The target is small ribosomal subunit protein eS6 from Natrialbaceae.

Target sequence: MASFTVVVGDPDSGSSYQLEAEDQDANRFIGKSIGEEVDGGAVGLDGYTLEITGGSDDAGRPLNPNVPGANLTEVLMEGRQTGYKPSRDGERRRVTVRGSEVSDAVAQINASIVDRGSADVDELLGEGEDDE

Starting minibinder sequence: GEEKIFELLKLIKDEAMKDPKLKEVFEKYYEEYGIDIMEIFYMQNKKELEKLLEKHSVEELVENYKKNPKKGVFRMMFLFLEFLYKILKKKNQ

In silico complex, binder last:
């Protein structure tokens, strides 16, 4: 049985939300890759559509959008340091990444809202899921 | 562009580094992979960061964080770092 933490970003407001998808709802992500859409109902955002933008597996290895499938591979990446003292400039390193396809090895999914429903996000999430 | 994205990422990293737990994540990740974890965050969130900066300035996003630290792009990164911290602590157990 799959379970994901789904971090949803809202580009319109600049907000983000930590949501959960379990069991049947998590299965709606399985087999989809970075760049594909998922019904927002899987995380309680009825009427919304989300796009998978990234993720991490249960060991912290990132999903790479350029690697097909769900398996681990090594890629060469050139290190760039943001405000940190580099040990070696321009050196490439072999980094283990996971393919772009969501599987039960994934623990956290990043997604972005691409189509909005009629209810506000905060209303759907912050005040419960009842619409009465 | 890309220059503004990395300006934002630097500000997020600077804020995260104030927390000793999150600082440890940056250090261990770099030791293991030789890559700044912000590069991974960028790779995973490039499209969203681009959309945000089309609609919001870097200054606005920083101001939003100061007003609402539990939301926004800073929270996205902090949630990712907190997830990795939990993995790190499990390995040390």
């Amino acid at each position: 049985m799959a379970s994901f933490t789904v971090v949803v970003g809202d580009p319109d407001s600049g907000s983000s939300y930590q949501l959960e998808a379990e069991d049947q709802d998590a299965n709606r992500f399985i087999g989809k890759s970075i760049g594909e859409e998922v019904d927002g109902g899987a995380v309680g955002l009825d009427g919304y559509t989300l796009e998978i933008t990234g993720g991490s597996d249960d060991a912290g290895r990132p999903l790479n959008p350029n690697v097909p499938g769900a398996n681990l591979t090594e890629v060469l990446m050139e290190g760039r340091q943001t405000g940190y003292k580099p040990s070696r400039d321009g050196e490439r390193r072999r980094v283990t990444v996971r393919g772009s396809e969501v599987s039960d090895a994934v623990a956290q999914i990043n997604a972005s809202i691409v189509d909005r429903g009629s209810a506000d996000v905060d209303e759907l999430l912050g005040e419960g899921e009842d619409d009465e | 562009g890309e220059e503004k994205i990395f300006e934002l990422l630097k500000l997020i990293k600077d804020e995260a580094m104030k927390d000793p737990k999150l600082k440890e994540v940056f250090e261990k990740y770099y030791e293991e992979y030789g890559i700044d974890i912000m590069e991974i965050f960028y790779m995973q969130n490039k499209k969203e960061l681009e959309k945000l900066l089309e609609k919001h300035s870097v200054e606005e996003l920083v101001e939003n964080y100061k007003k609402n630290p539990k939301k926004g792009v800073f929270r996205m990164m902090f949630l990712f770092l907190e997830f990795l911290y939990k993995i790190l602590k499990k390995k040390n157990q």

Every structure described here, and every gain, loss or unchanged result, is estimated by computation rather than measured.

## Candidate 1: Leu84 to Val

Q: Leu84, in the binder's fifth helix, rests against Gly60 in a target loop. What happens when it is shortened to Val?

A: The calculation has no clear preference, and Leu84 stays. Val makes no lasting contact with the target, while binder Lys51 gains a salt bridge to target Glu51. The leucine's contact may be dispensable, or the new bridge may offset its absence.

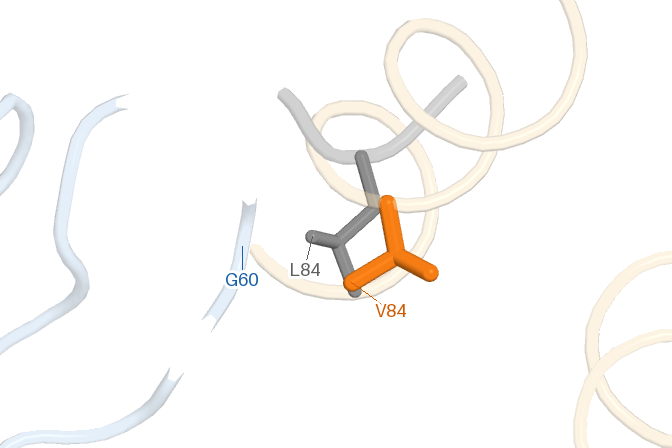
Leu84 to Val beside target Gly60, with the old side chain in gray, the new one in orange and target residues in blue. Only one of the repeated predictions is pictured each time, with dashes for its possible hydrogen bonds; the discussion ignores those that don't recur across predictions.

## Candidate 2: Ile87 to Val

Q: One turn along that helix, Ile87 touches target Ala59. How does Val, one carbon smaller, fare?

A: It gives a predicted gain and enters the parent sequence. Val still touches Ala59, and binder Tyr33 now hydrogen-bonds to that residue's backbone and lies against target Arg61. The smaller side chain may let this target loop settle closer to the binder.

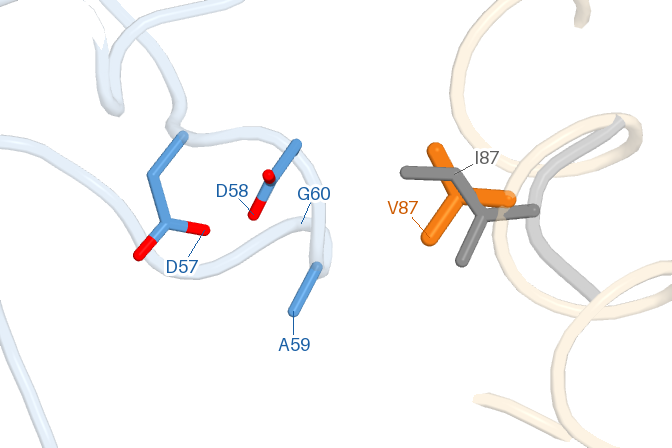
Ile87 to Val, with target Asp57, Asp58, Ala59 and Gly60.

## Candidate 3: Gly72 to Ala

Q: Gly72, in a binder loop, hydrogen-bonds through its backbone to target Ser16. What does substituting Ala do?

A: The prediction is about level, so Gly72 is retained. Ala makes the same bond, which needs no particular side chain. Contacts elsewhere come and go, perhaps balancing out: binder Lys71 gains a backbone bond to target Ser16, while binder Tyr29 and Tyr33 lose theirs to target Gly60 and Ala59.

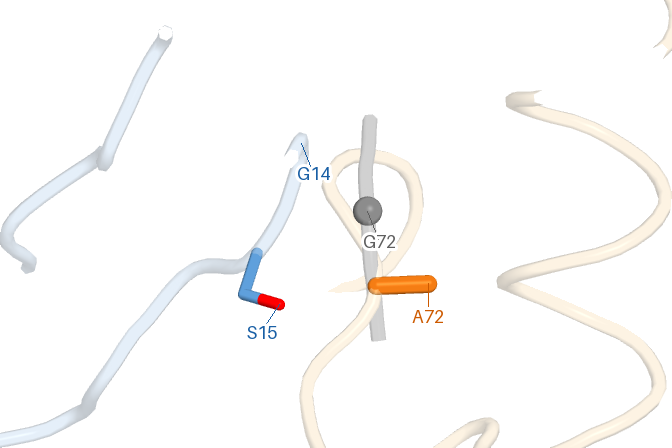
Gly72 to Ala near target Gly14 and Ser15.

## Candidate 4: Gln44 to Leu

Q: Gln44, in the binder's third helix, hydrogen-bonds to Ser56 and the backbone of Gly55 on a target strand. What if it becomes Leu?

A: The predicted loss is large, and Gln44 stays. The binder can no longer be placed reliably on the target. Leu is similar in size but lacks the amide, which suggests that these hydrogen bonds anchor the interface.

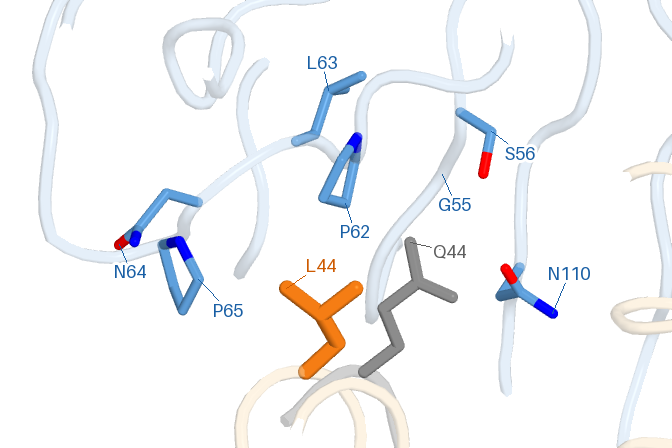
Gln44 to Leu among target residues including Gly55, Ser56, Pro62 and Asn110.

## Candidate 5: Arg75 to Gln

Q: From the binder's fifth helix, Arg75 hydrogen-bonds to the backbone of target Ser16. How does uncharged Gln compare?

A: The two come out about even, leaving the parent sequence as it is. Gln also bonds to Ser16, and binder Glu48 adds contacts with target Gly9 and Ser112. A polar side chain appears sufficient here, even without a positive charge.

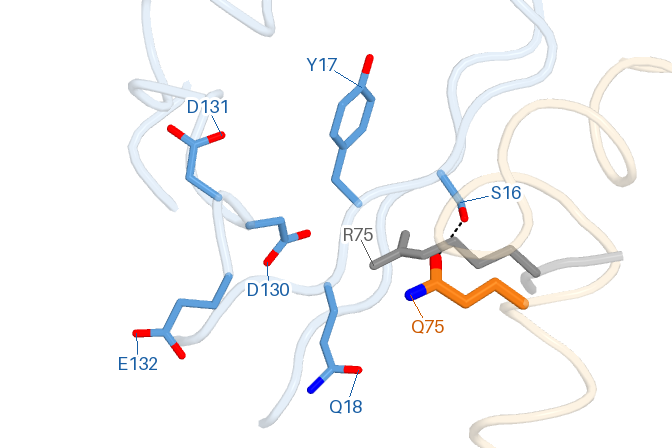
Arg75 to Gln, with target residues including Ser16, Tyr17 and Gln18.

## Candidate 6: Glu2 to Asn

Q: Glu2, early in the binder's first helix, has no consistent partner on the target. What follows from changing it to Asn?

A: The substitution is neutral in the calculation and is not kept. Asn finds no partner either. Binder Asp36 loses its bond to target Thr82, and binder Glu39 its salt bridge to target Arg80, so those links probably contribute little.

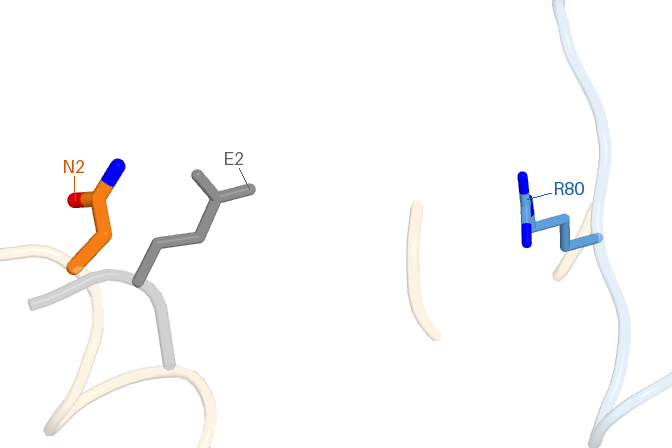
Glu2 to Asn, shown with target Arg80.

## Candidate 7: Lys13 to Leu

Q: Lys13, also in the first helix, leans on target Thr82. What is the effect of a hydrophobic Leu here?

A: No real change is predicted, and Lys13 remains. Leu contacts target Tyr84 instead, and binder Asp36 loses its bond to target Thr82. This looks like a trade between contacts of similar worth.

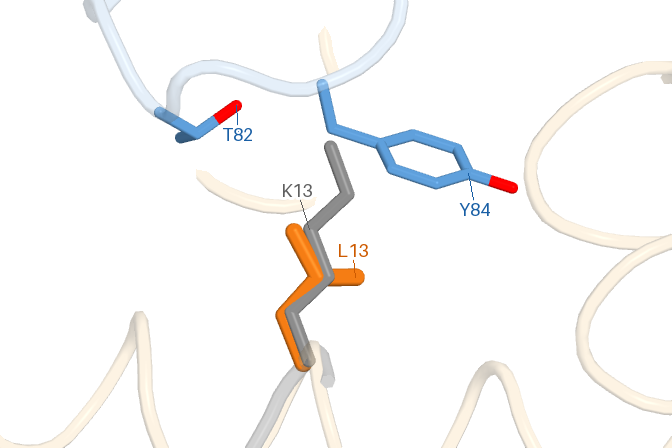
Lys13 to Leu beside target Thr82 and Tyr84.

## Candidate 8: Phe83 to Tyr

Q: Phe83, in the binder's fifth helix, sits against target Ser56, Ala107 and Gln108. What happens when Tyr adds a hydroxyl to the ring?

A: Tyr is disfavored by the calculation, so Phe83 stays. The new residue hydrogen-bonds to the backbone of target Asp57 and Asp58 and touches Asp58 and Ala107, but binder Tyr33 loses its hold on target Ala59 and Arg61. Accommodating the hydroxyl may disturb the neighboring loop at a cost the new bonds do not repay.

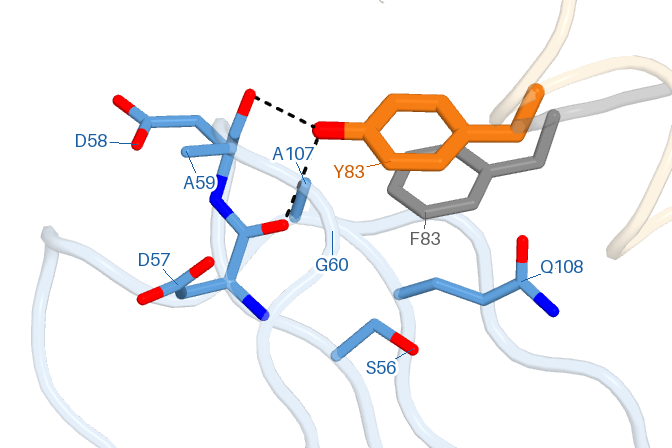
Phe83 to Tyr, with target Ser56 through Gly60, Ala107 and Gln108.

## Candidate 9: Lys55 to Arg

Q: Lys55, in the binder's third helix, forms a salt bridge with target Asp12. How does Arg do in its place?

A: Neither gain nor loss emerges, and the parent sequence keeps Lys. Arg preserves the bridge and also lies against Asp12. The two probably perform alike because they offer the same charge.

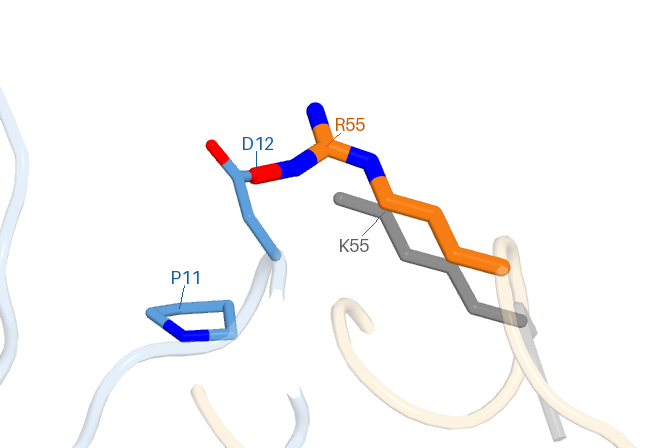
Lys55 to Arg next to target Pro11 and Asp12.

## Candidate 10: Glu27 to Trp

Q: Glu27, in the binder's second helix, makes no persistent contact with the target. What comes of putting Trp there?

A: The result is a predicted loss, and Trp is dropped. The modelled placement of the binder is too uncertain for contacts to explain why. A bulky aromatic replacing a charged residue might unsettle the helix or its docking.

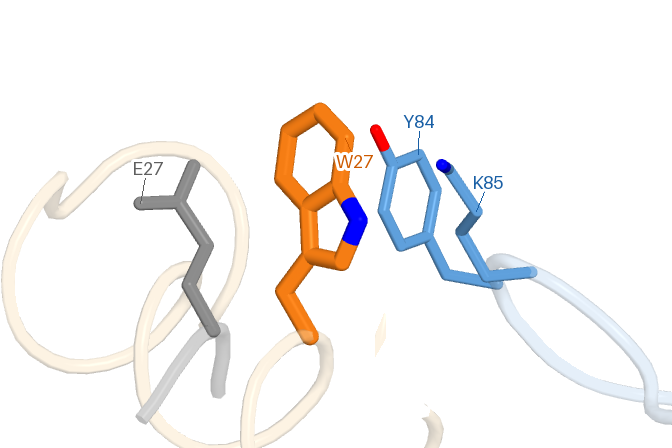
Glu27 to Trp, shown with target Tyr84 and Lys85.

## Candidate 11: Lys10 to Glu

Q: Lys10, in the binder's first helix, also lacks a regular target partner. What does reversing its charge with Glu do?

A: The calculation favors it, and Glu10 joins Val87 in the parent sequence. Glu hydrogen-bonds to target Tyr84, while binder Phe6 and Leu9 settle against target Gly83 and Tyr84, respectively. Some contacts with target Arg80 and Thr82 disappear. A carboxylate is a good hydrogen-bond acceptor and may help seat this helix against the tyrosine.

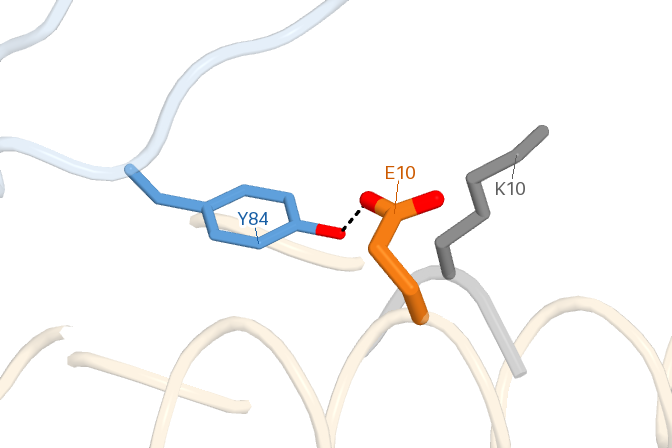
Lys10 to Glu beside target Tyr84.

## Candidate 12: Phe80 to Ser

Q: Phe80, in the binder's fifth helix, only grazes target Ser56 and Gln108. How does a small, polar Ser fare?

A: It is strongly disfavored by the calculation, and Phe80 is kept. Ser hydrogen-bonds to target Gln108, but binder Tyr29 and Tyr33 lose contacts along target Ala59 to Arg61. The ring may support the binder's own helical packing, a role its slight target contact would not reveal.

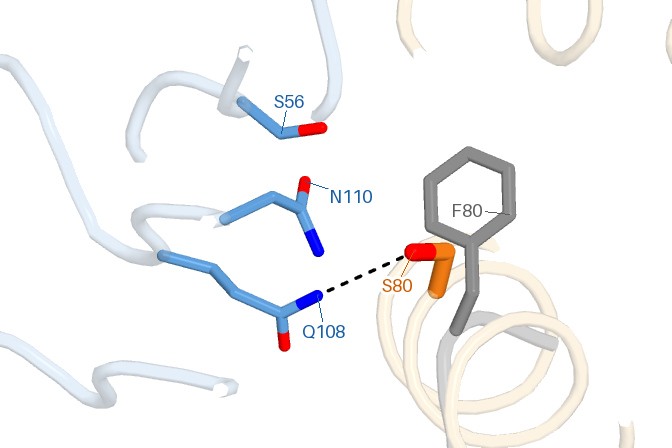
Phe80 to Ser, with target Ser56, Gln108 and Asn110.

## Candidate 13: Leu84 to Met

Q: Binder Leu84 still meets target Gly60 from the fifth helix. What about the longer, unbranched Met?

A: A loss is predicted, so Leu stays. Met reaches Gly60 too, but binder Glu10, Tyr29 and Tyr33 lose hydrogen bonds to the target. Since Val was tolerated in an earlier parent sequence, the trouble may be Met's extra reach or flexibility.

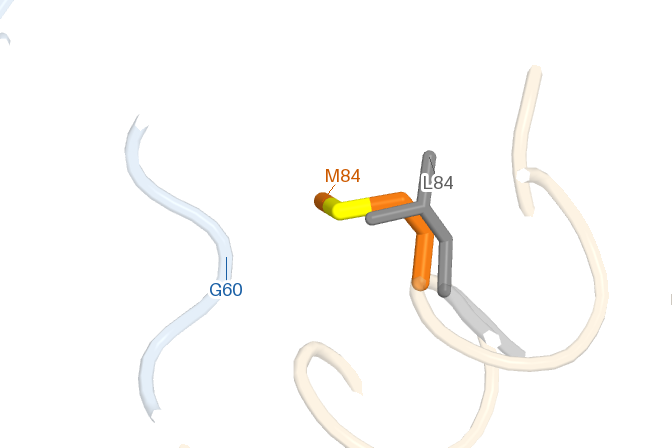
Leu84 to Met beside target Gly60.

## Candidate 14: Glu39 to Ser

Q: In the current parent sequence, Glu39 of the third helix hydrogen-bonds to the backbone of target Gln81. What if it is shortened to Ser?

A: This candidate is disfavored by the calculation and set aside. Ser touches target Thr82 and bonds to the backbone of target Gly83, while binder Tyr29 and Tyr33 lose their bonds to target Gly60 and Ala59. Ser may be too short to preserve the original arrangement.

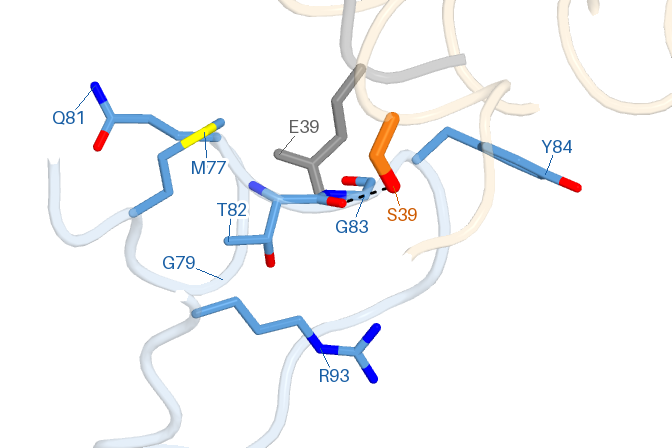
Glu39 to Ser among target residues including Gln81, Thr82 and Gly83.

## Candidate 15: Glu39 to Ala

Q: How does Ala compare with the same binder Glu39 and its bond to target Gln81?

A: Ala also brings a predicted loss and is not adopted. It rests on target Gly83, which binder Phe6 no longer touches, and the bonds from binder Tyr29 and Tyr33 vanish again. A methyl group cannot replace the carboxylate's hydrogen bond, possibly letting the interface shift.

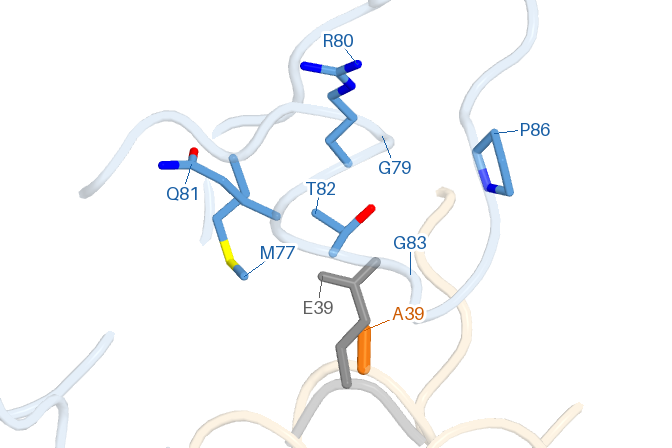
Glu39 to Ala, with target residues including Met77, Gln81 and Gly83.

## Candidate 16: Glu39 to His

Q: His is larger and can hydrogen-bond. What happens when it replaces binder Glu39 opposite target Gln81?

A: The calculation disfavors His, and Glu39 remains. His touches target Met77 and Gly83 and bonds to the backbone of target Gly83 and Tyr84, while binder Phe6, Tyr42 and Gln44 give up contacts. None of the three replacements keeps the Gln81 bond, suggesting that Glu's reach and charge together suit this spot.

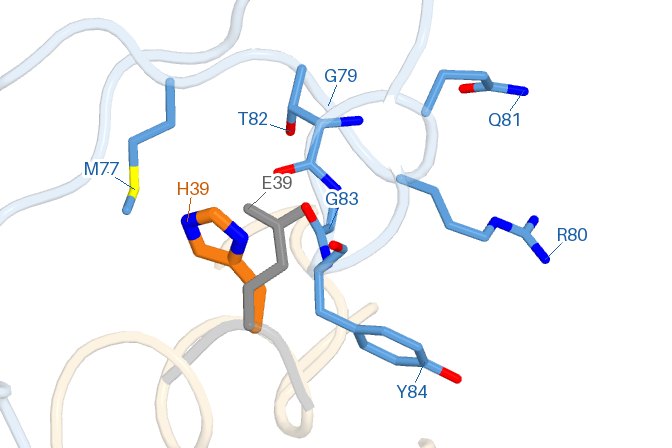
Glu39 to His, with target residues including Met77, Gln81, Gly83 and Tyr84.

## Candidate 17: Glu48 to Tyr

Q: Glu48, in the binder's third helix, lies over target Gly9 and Pro11 and hydrogen-bonds to target Ser112 and the backbone of Asp10. What does Tyr do here?

A: It yields a large predicted gain and is carried forward. Tyr gives up those hydrogen bonds but covers target Gly9, Asp10, Pro11 and Ser112. Binder Tyr30, Tyr42 and Gln44 gain contacts, while binder Leu52 leaves target Pro11 and Gly14. A broad ring probably fits this glycine and proline surface better, and it avoids placing a negative charge near target Asp10.

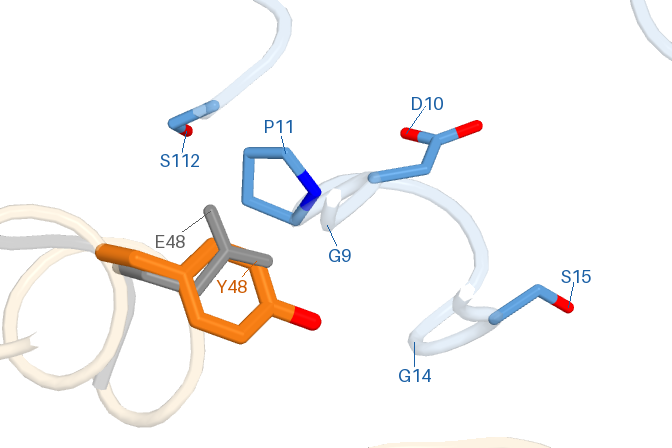
Glu48 to Tyr among target residues including Gly9, Asp10, Pro11 and Ser112.

## The resulting design

The best design overall combines Ile87 to Val, Lys10 to Glu and Glu48 to Tyr. The calculation strongly favors it over the starting sequence and models its interface with confidence.

Final sequence: GEEKIFELLELIKDEAMKDPKLKEVFEKYYEEYGIDIMEIFYMQNKKYLEKLLEKHSVEELVENYKKNPKKGVFRMMFLFLEFLYKVLKKKNQ

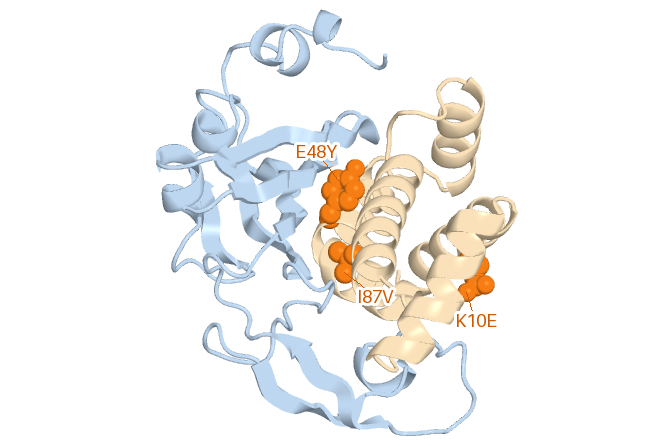
The whole final complex, with the target in pale blue, the binder in pale orange and side chains that differ from the start as orange spheres.

## What this target wants from a binder

On the binder's third helix, the predictions favor an amide at position 44, bonding to target Gly55 and Ser56, and an aromatic ring at 48, covering the patch around target Pro11. Either Lys or Arg at 55 pairs with target Asp12. Glu is preferred at 39 over Ser, Ala and His, although in the final model it rests against target Pro86 instead of bonding to Gln81.

On the fifth helix, they favor hydrophobic residues of particular sizes: Phe at 80 and 83, Leu or Val at 84, and Val at 87. Position 75 accepts Arg or Gln opposite target Ser16. On the first helix, they favor Glu at 10, which joins binder Phe6 and Leu9 around target Tyr84.

The predictions argue against Leu at binder position 44 and Ser at 80 most strongly, and also against Tyr at 83, Met at 84 and Trp at 27. The bonds from binder Tyr29 and Tyr33 to target Gly60 and Ala59 seem worth preserving: several disfavored candidates lose them, though one neutral candidate does too. A new hydrogen bond alone does not ensure a predicted gain, so each substitution is best judged along with what shifts around it.